Student: The target is the KH type-2 domain of small ribosomal subunit protein uS3 from Aeropyrum pernix.

Target sequence: IDEWLAQNFYEAGYSRVKVVQTSLGTNITIWAERPALIIGRRGATIRRLQEVFQTVFGLPNPRIRVEQPENPMLDARVQA

Starting antibody Fv, numbered sequentially along each chain: VH: EVTLKESGPALVKPTQTLTLTCTFSGFSLSFRVTMVGWIRQPPGKALEWLANIFGKDVKFYNPSLKNRLTISKDTSKNQVVLTMTNMDPVDTATYYCARETLFAFDVWGQGTMVTVSS VL: DIQMTQSPSSLSASVGDRVTITCLASEDKDFGLAWYQQKPGKAPKLLIYAIDNLQSGVPSRFSGSGSGTDYTLTISSLQPEDFATYYCQQYSLKSSTFGGGTKVEIK

All structures and binding outcomes here are computed predictions, not measurements.

What happens with VH Leu29 to Gly, VH Thr34 to Gly, VL Gln55 to Lys and VL Tyr91 to His?

Tutor: Together they are predicted to be harmless, with no gain. The glycines give up VH Leu29's packing against target Ala6 and Gln7, and VH Thr34's hydrogen bond to Gln7. VL His91 keeps the backbone hydrogen bond to target Arg48, and VH Phe103 gains target Phe9, which may offset the losses. The starting design stays.

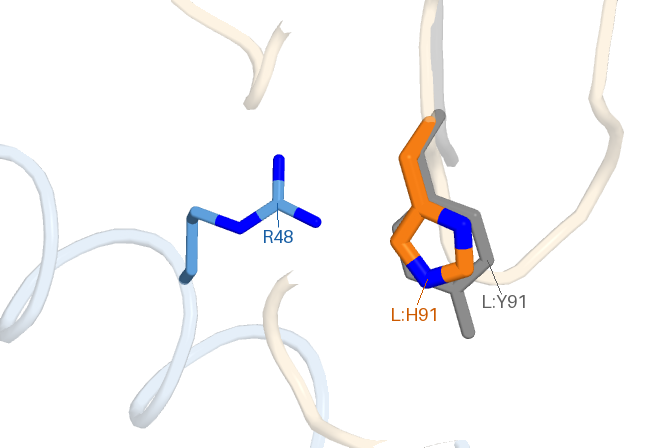
VL Tyr91 to His beside target Arg48, with the old side chain gray, the new one orange and the target blue. The close-ups each come from a single predicted structure, whose polar contacts are dashed; only those that persist from model to model count as bonds in the text.

Student: What about VL Phe31 to Tyr?

Tutor: Predicted binding is about the same. The phenylalanine lies against target Ala44, Arg47 and Arg48, whereas tyrosine only grazes Arg48, so that packing seems dispensable.

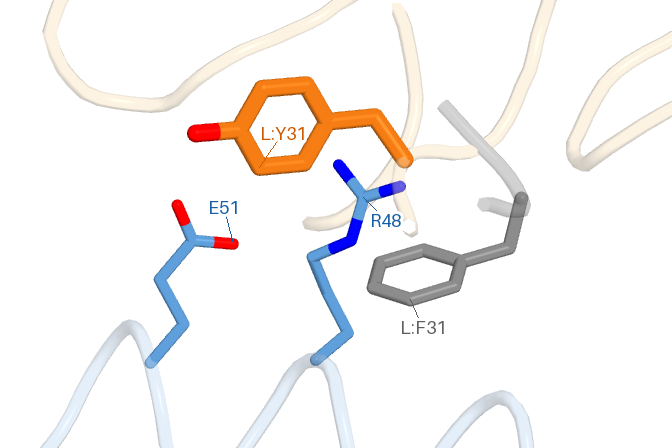
VL Phe31 to Tyr near target Arg48 and Glu51, with the old binder laid onto the new pose.

Student: And VH Val33 to Tyr?

Tutor: It makes no real predicted difference. The larger ring trades target Glu3 and Trp4 for Phe57, and VH Arg32 loses its salt bridge to Glu3. The exchange may roughly balance.

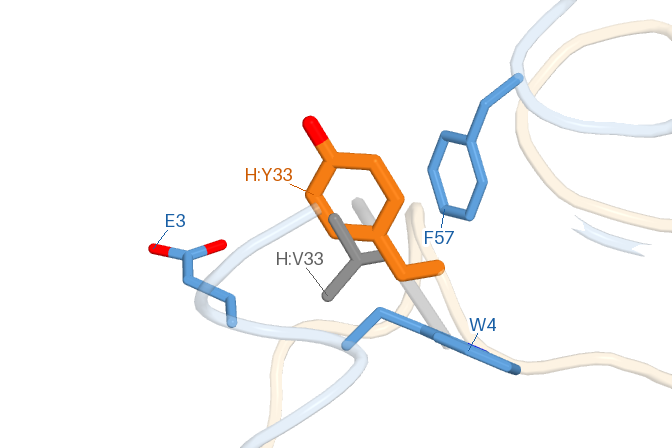
VH Val33 to Tyr among target Glu3, Trp4 and Phe57.

Student: What does VL Phe31 to Glu do?

Tutor: It is predicted to be harmless. An acid might suit target Arg47 and Arg48, but this one forms no salt bridge, and the ring's packing dwindles to faint contact with Ala44 and Arg48.

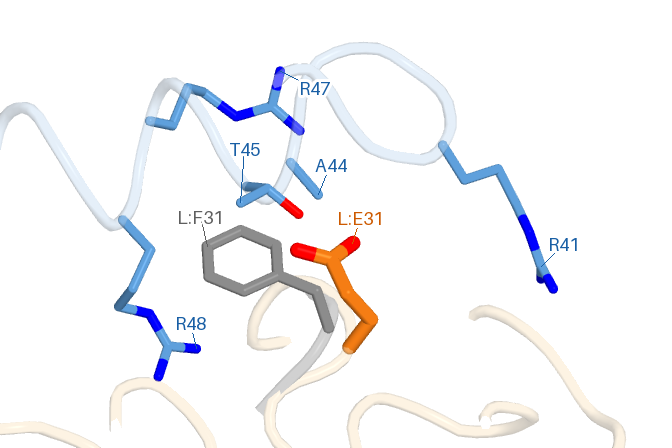
VL Phe31 to Glu near target Ala44, Arg47 and Arg48.

Student: How about VH Ser30 to Asp, VH Leu102 to Arg and VL Phe31 to Asp?

Tutor: This is an equally good predicted binder. VH Leu102 nestles against target Trp4, Phe9, Arg48 and Leu49, while arginine instead hydrogen-bonds to Asn8, perhaps compensating. VH Asp30 sits near the like charge of target Glu3, and VL Asp31 makes little contact.

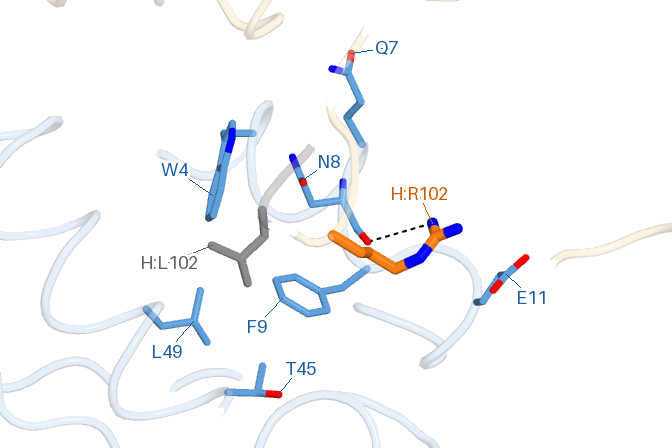
VH Leu102 to Arg among target Trp4, Asn8, Phe9 and Leu49.

Student: Suppose VL Phe31 to Tyr comes with VL Ser92 to Pro?

Tutor: The prediction hardly moves. Tyrosine has no lasting contact, and proline, like the serine, only brushes target Arg48. Elsewhere, VL Gly66 gains a backbone hydrogen bond to target Arg41.

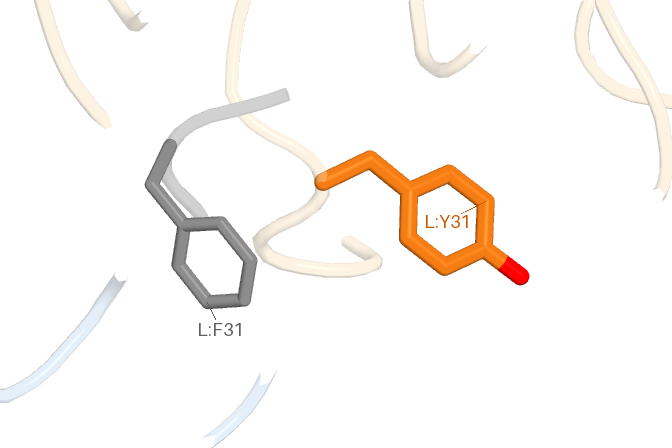
VL Phe31 to Tyr, with the old binder laid onto the new pose and no target residue close enough to draw.

Student: And VL Gly32 to Gln with VL Ser92 to Asp?

Tutor: The pair is predicted to be neutral. VL Asp92 forms a salt bridge with target Arg48 but also approaches Glu51, so attraction and repulsion may cancel. The glutamine scarcely reaches target Ala44 and Arg48.

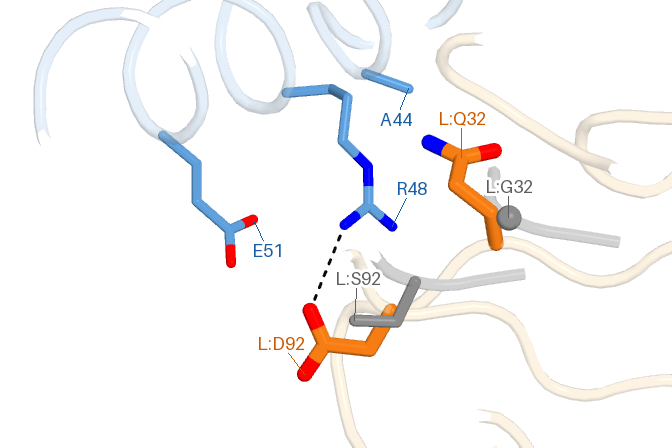
VL Ser92 to Asp and Gly32 to Gln near target Ala44, Arg48 and Glu51.

Student: What of VH Leu29 to Gly with VL Lys94 to Arg?

Tutor: Predicted binding stays level. Glycine abandons target Ala6 and Gln7, while arginine firms up a faint contact with target Thr55. None of the edits up to here is carried forward.

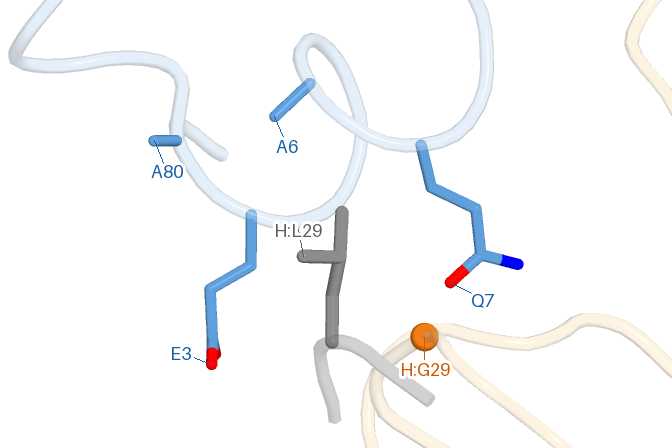
VH Leu29 to Gly near target Glu3, Ala6 and Gln7.

Student: What about VH Thr34 to Asn, VH Phe103 to Tyr, VL Asp30 to Tyr and VL Ser56 to Leu?

Tutor: This variant is a poorer predicted binder and is dropped. It alters residues that hydrogen-bond to target Gln7 (VH Thr34), rest on Thr45 (VH Phe103) and pair with Arg47 (VL Asp30). No reliable pose emerges, so the new contacts and the cause are unknown.

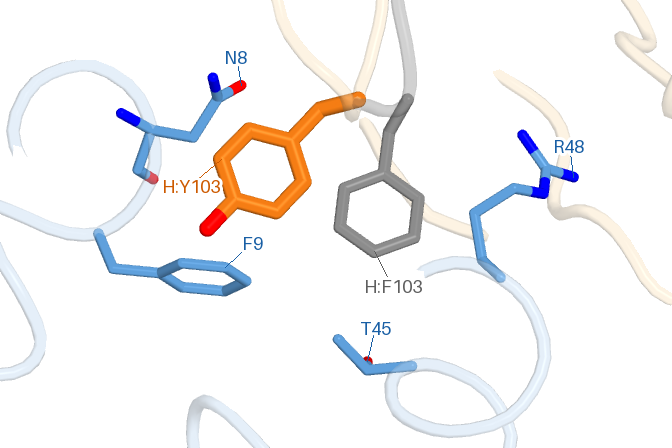
VH Phe103 to Tyr near target Phe9, Thr45 and Arg48, with the variant laid onto the earlier design's pose.

Student: And VH Val33 to Ser, VL Phe31 to Asp and VL Tyr91 to His?

Tutor: The combination is predicted to be helpful and becomes the best design so far. VH Ser33 adds a hydrogen bond to target Glu3, although VH Arg32 loses its salt bridge there. VL Asp31 keeps only the packing against target Ala44, but VL His91 adds a side-chain hydrogen bond to Arg48, which VL Asp30 now also engages in a salt bridge. Polar partners for that arginine may explain the gain. Both VL edits appeared in neutral variants, however, so no single edit earns the credit.

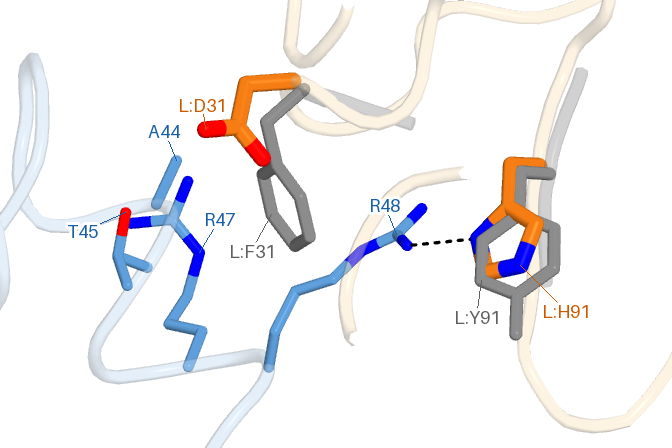
VL Phe31 to Asp and Tyr91 to His beside target Ala44, Thr45, Arg47 and Arg48.

Student: On that design, what do VH Phe54 to Tyr, VH Gly55 to Pro, VH Thr101 to Ile and VL Asp31 to Ala do?

Tutor: They are predicted to be harmless but no help, and are not kept. The pose shifts, with proline meeting target Val56 and Phe57, and isoleucine meeting Gln7 and Asn8. In exchange, VH position 54 loses target Trp4 and Phe57, VH Leu102 loses Trp4 and Arg48, and VL position 31 loses Ala44.

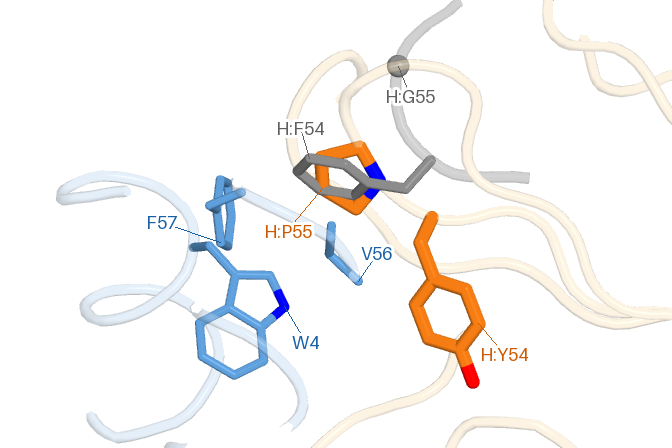
VH Phe54 to Tyr and Gly55 to Pro by target Trp4, Val56 and Phe57.

Student: How does VL Asn53 to Arg fare?

Tutor: It gives a better predicted binder and is carried forward. Asparagine has no stable contact, whereas arginine hydrogen-bonds to the backbone of target Leu37. This edit stands alone, so the credit is its own, probably because the longer side chain brings a donor within reach.

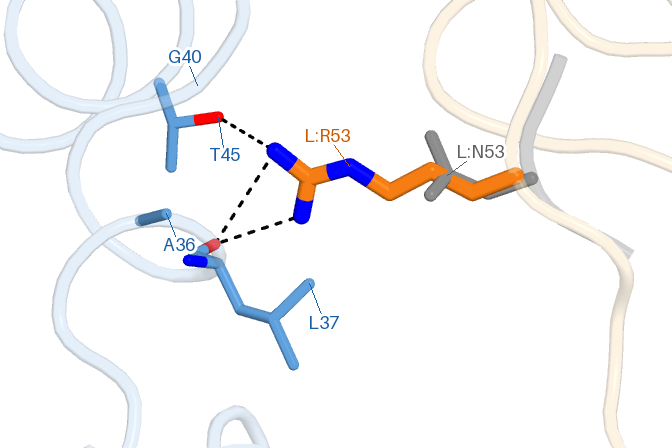
VL Asn53 to Arg near target Ala36, Leu37 and Gly40.

Student: What about Leu29 to Gly, Ser30 to Asp, Ser33 to Val and Gly55 to Pro, all in VH?

Tutor: The set is predicted to be helpful and joins the best design so far. Where glycine made no lasting contact, VH Pro55 lies against target Trp4, Val56 and Phe57. The restored VH Val33 swaps a hydrogen bond to target Glu3 for packing against Glu3 and Trp4. The backbone of VH Asp30 bonds to target Gln7, which VH Gly29 merely skims. Better cover of the hydrophobic patch is a plausible reason, though the proline also featured in a neutral variant.

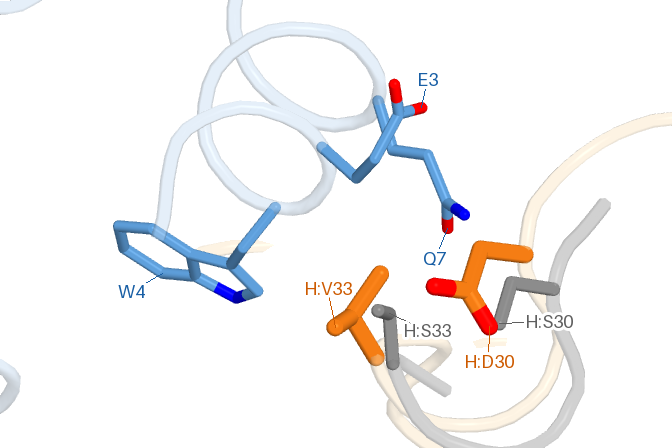
VH Ser33 to Val and Ser30 to Asp near target Glu3, Trp4 and Gln7.

Student: And VH Phe27 to Gln, VH Val58 to Leu and VL Gln55 to Asn?

Tutor: These are predicted to be harmful and are discarded. The edited sites don't explain it: leucine keeps target Val56 and adds Thr55, and the others make little or no contact either way. Elsewhere, target Arg48 loses packing from VH Phe103 and a salt bridge that VL Asp31 makes in the best design so far, which may be the cost.

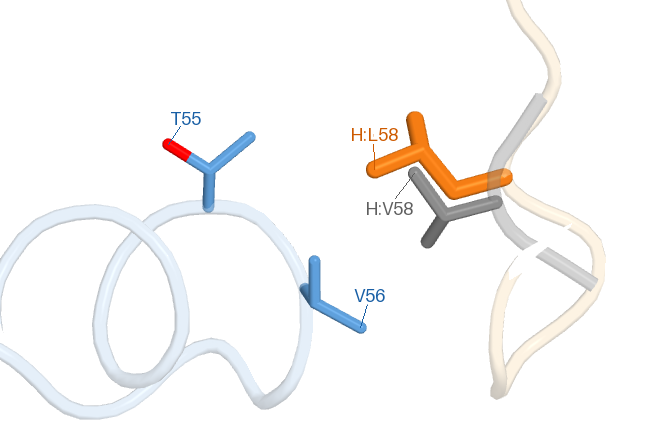
VH Val58 to Leu beside target Thr55 and Val56.

Student: What follows from VH Phe103 to Pro, VL Asp31 to Trp, VL Gly32 to Ser and VL Ser92 to Asn?

Tutor: The result is a poorer predicted binder, also set aside. Proline gives up the phenyl ring's packing against target Thr45 and Arg48, and tryptophan cannot replace the salt bridge to Arg48. VH Leu102 also lets go of target Arg48 and Leu49, while VL positions 32 and 92 remain marginal. The losses around Arg48 probably matter, but no edit is isolated.

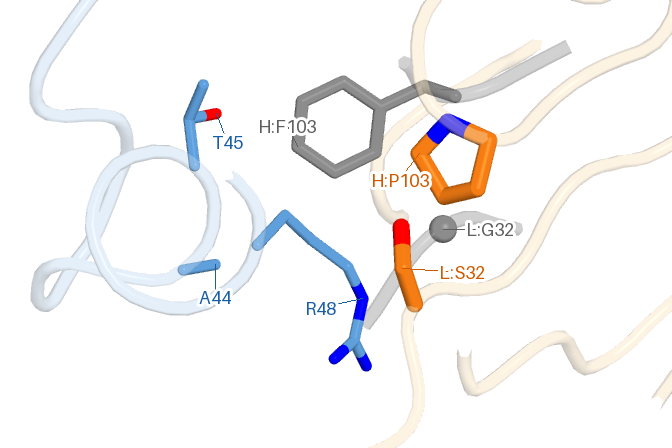
VH Phe103 to Pro and VL Gly32 to Ser near target Ala44, Thr45 and Arg48.

Student: How about VH Leu102 to Val with VL His91 to Met?

Tutor: The pair is predicted to be harmless, though it isn't adopted. Valine retains target Trp4, Phe9 and Arg48, losing Leu49 and gaining Asn8. Methionine keeps only the backbone hydrogen bond to Arg48. VH Phe103 and VL Asp31 lose their hold on that arginine here too, so those losses are not always costly. New contacts, such as VH Phe103 with target Phe9, may compensate.

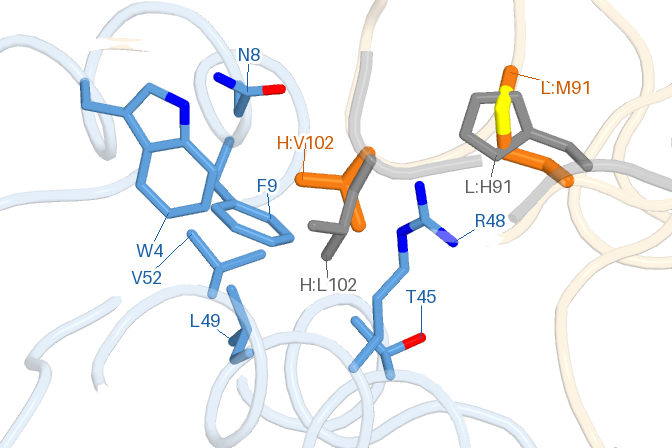
VH Leu102 to Val and VL His91 to Met among target Trp4, Asn8, Phe9 and Arg48.

Student: And VH Met35 to Asp with VL Lys29 to Ile?

Tutor: This is a better predicted binder, and both edits are kept. Methionine leans against target Trp4, whereas aspartate hydrogen-bonds to it, presumably through the indole NH. VL position 29 has no stable contact before or after, yet nearby VL Asp30 gains target Ala44 and VL Asp31 hydrogen-bonds to Thr45. Meanwhile VH Leu102 loses Trp4 and VH Phe103 loses Arg48. The benefit could come from the new bond to Trp4, a resettled VL loop or both.

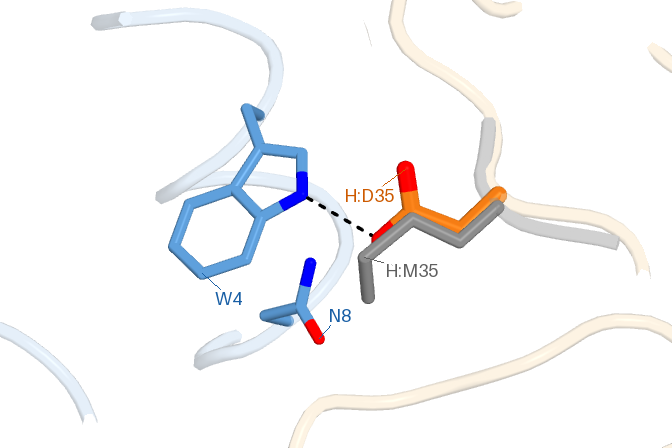
VH Met35 to Asp beside target Trp4 and Asn8.

Student: Which design is best overall?

Tutor: That one. It is a far better predicted binder than the start, with moderate confidence in its modelled interface. In VH it carries Leu29 to Gly, Ser30 to Asp, Met35 to Asp and Gly55 to Pro. In VL it carries Lys29 to Ile, Phe31 to Asp, Asn53 to Arg and Tyr91 to His.

Its sequence is: VH: EVTLKESGPALVKPTQTLTLTCTFSGFSGDFRVTDVGWIRQPPGKALEWLANIFPKDVKFYNPSLKNRLTISKDTSKNQVVLTMTNMDPVDTATYYCARETLFAFDVWGQGTMVTVSS VL: DIQMTQSPSSLSASVGDRVTITCLASEDIDDGLAWYQQKPGKAPKLLIYAIDRLQSGVPSRFSGSGSGTDYTLTISSLQPEDFATYYCQQHSLKSSTFGGGTKVEIK

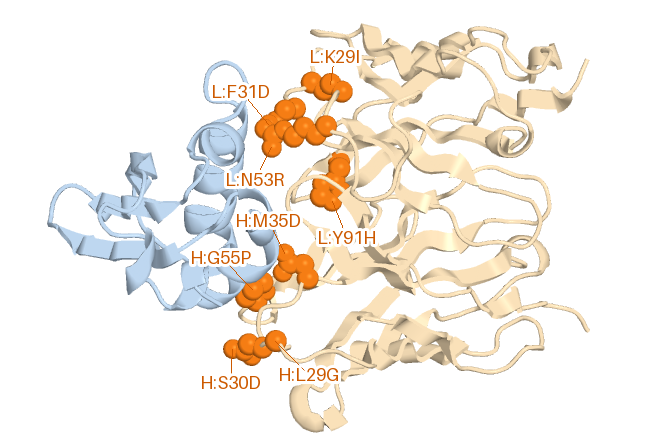
The final complex, with the target pale blue, the binder pale orange and side chains that differ from the start as orange spheres.

Student: So what does this target want from a binder?

Tutor: The predictions favor acids facing its arginines: VL Asp30 at Arg47, VL Asp31 at Arg48 and VL Asp52 at Arg41. They favor nonpolar cover too, with VH Val33, Phe54, Pro55 and Val58 around target Trp4, Val56 and Phe57, VH Leu102 and Phe103 around target Phe9, Thr45 and Leu49, and VL Leu93 at target Val52.

Hydrogen bonds complete the fit, from VH Asp30 and Thr34 to target Gln7, VH Asp35 to Trp4, and VL His91 to Arg48. The long donor VL Arg53, reaching the backbone of target Leu37, is the only gain traced to a single edit.

The predictions give no reason to keep bulk at VH 29 or VL 31, or to add an acid beside target Glu51. They suggest avoiding replacement of VH Phe103 together with loss of an acid at VL 30 or 31, although that warning rests on variants with several edits.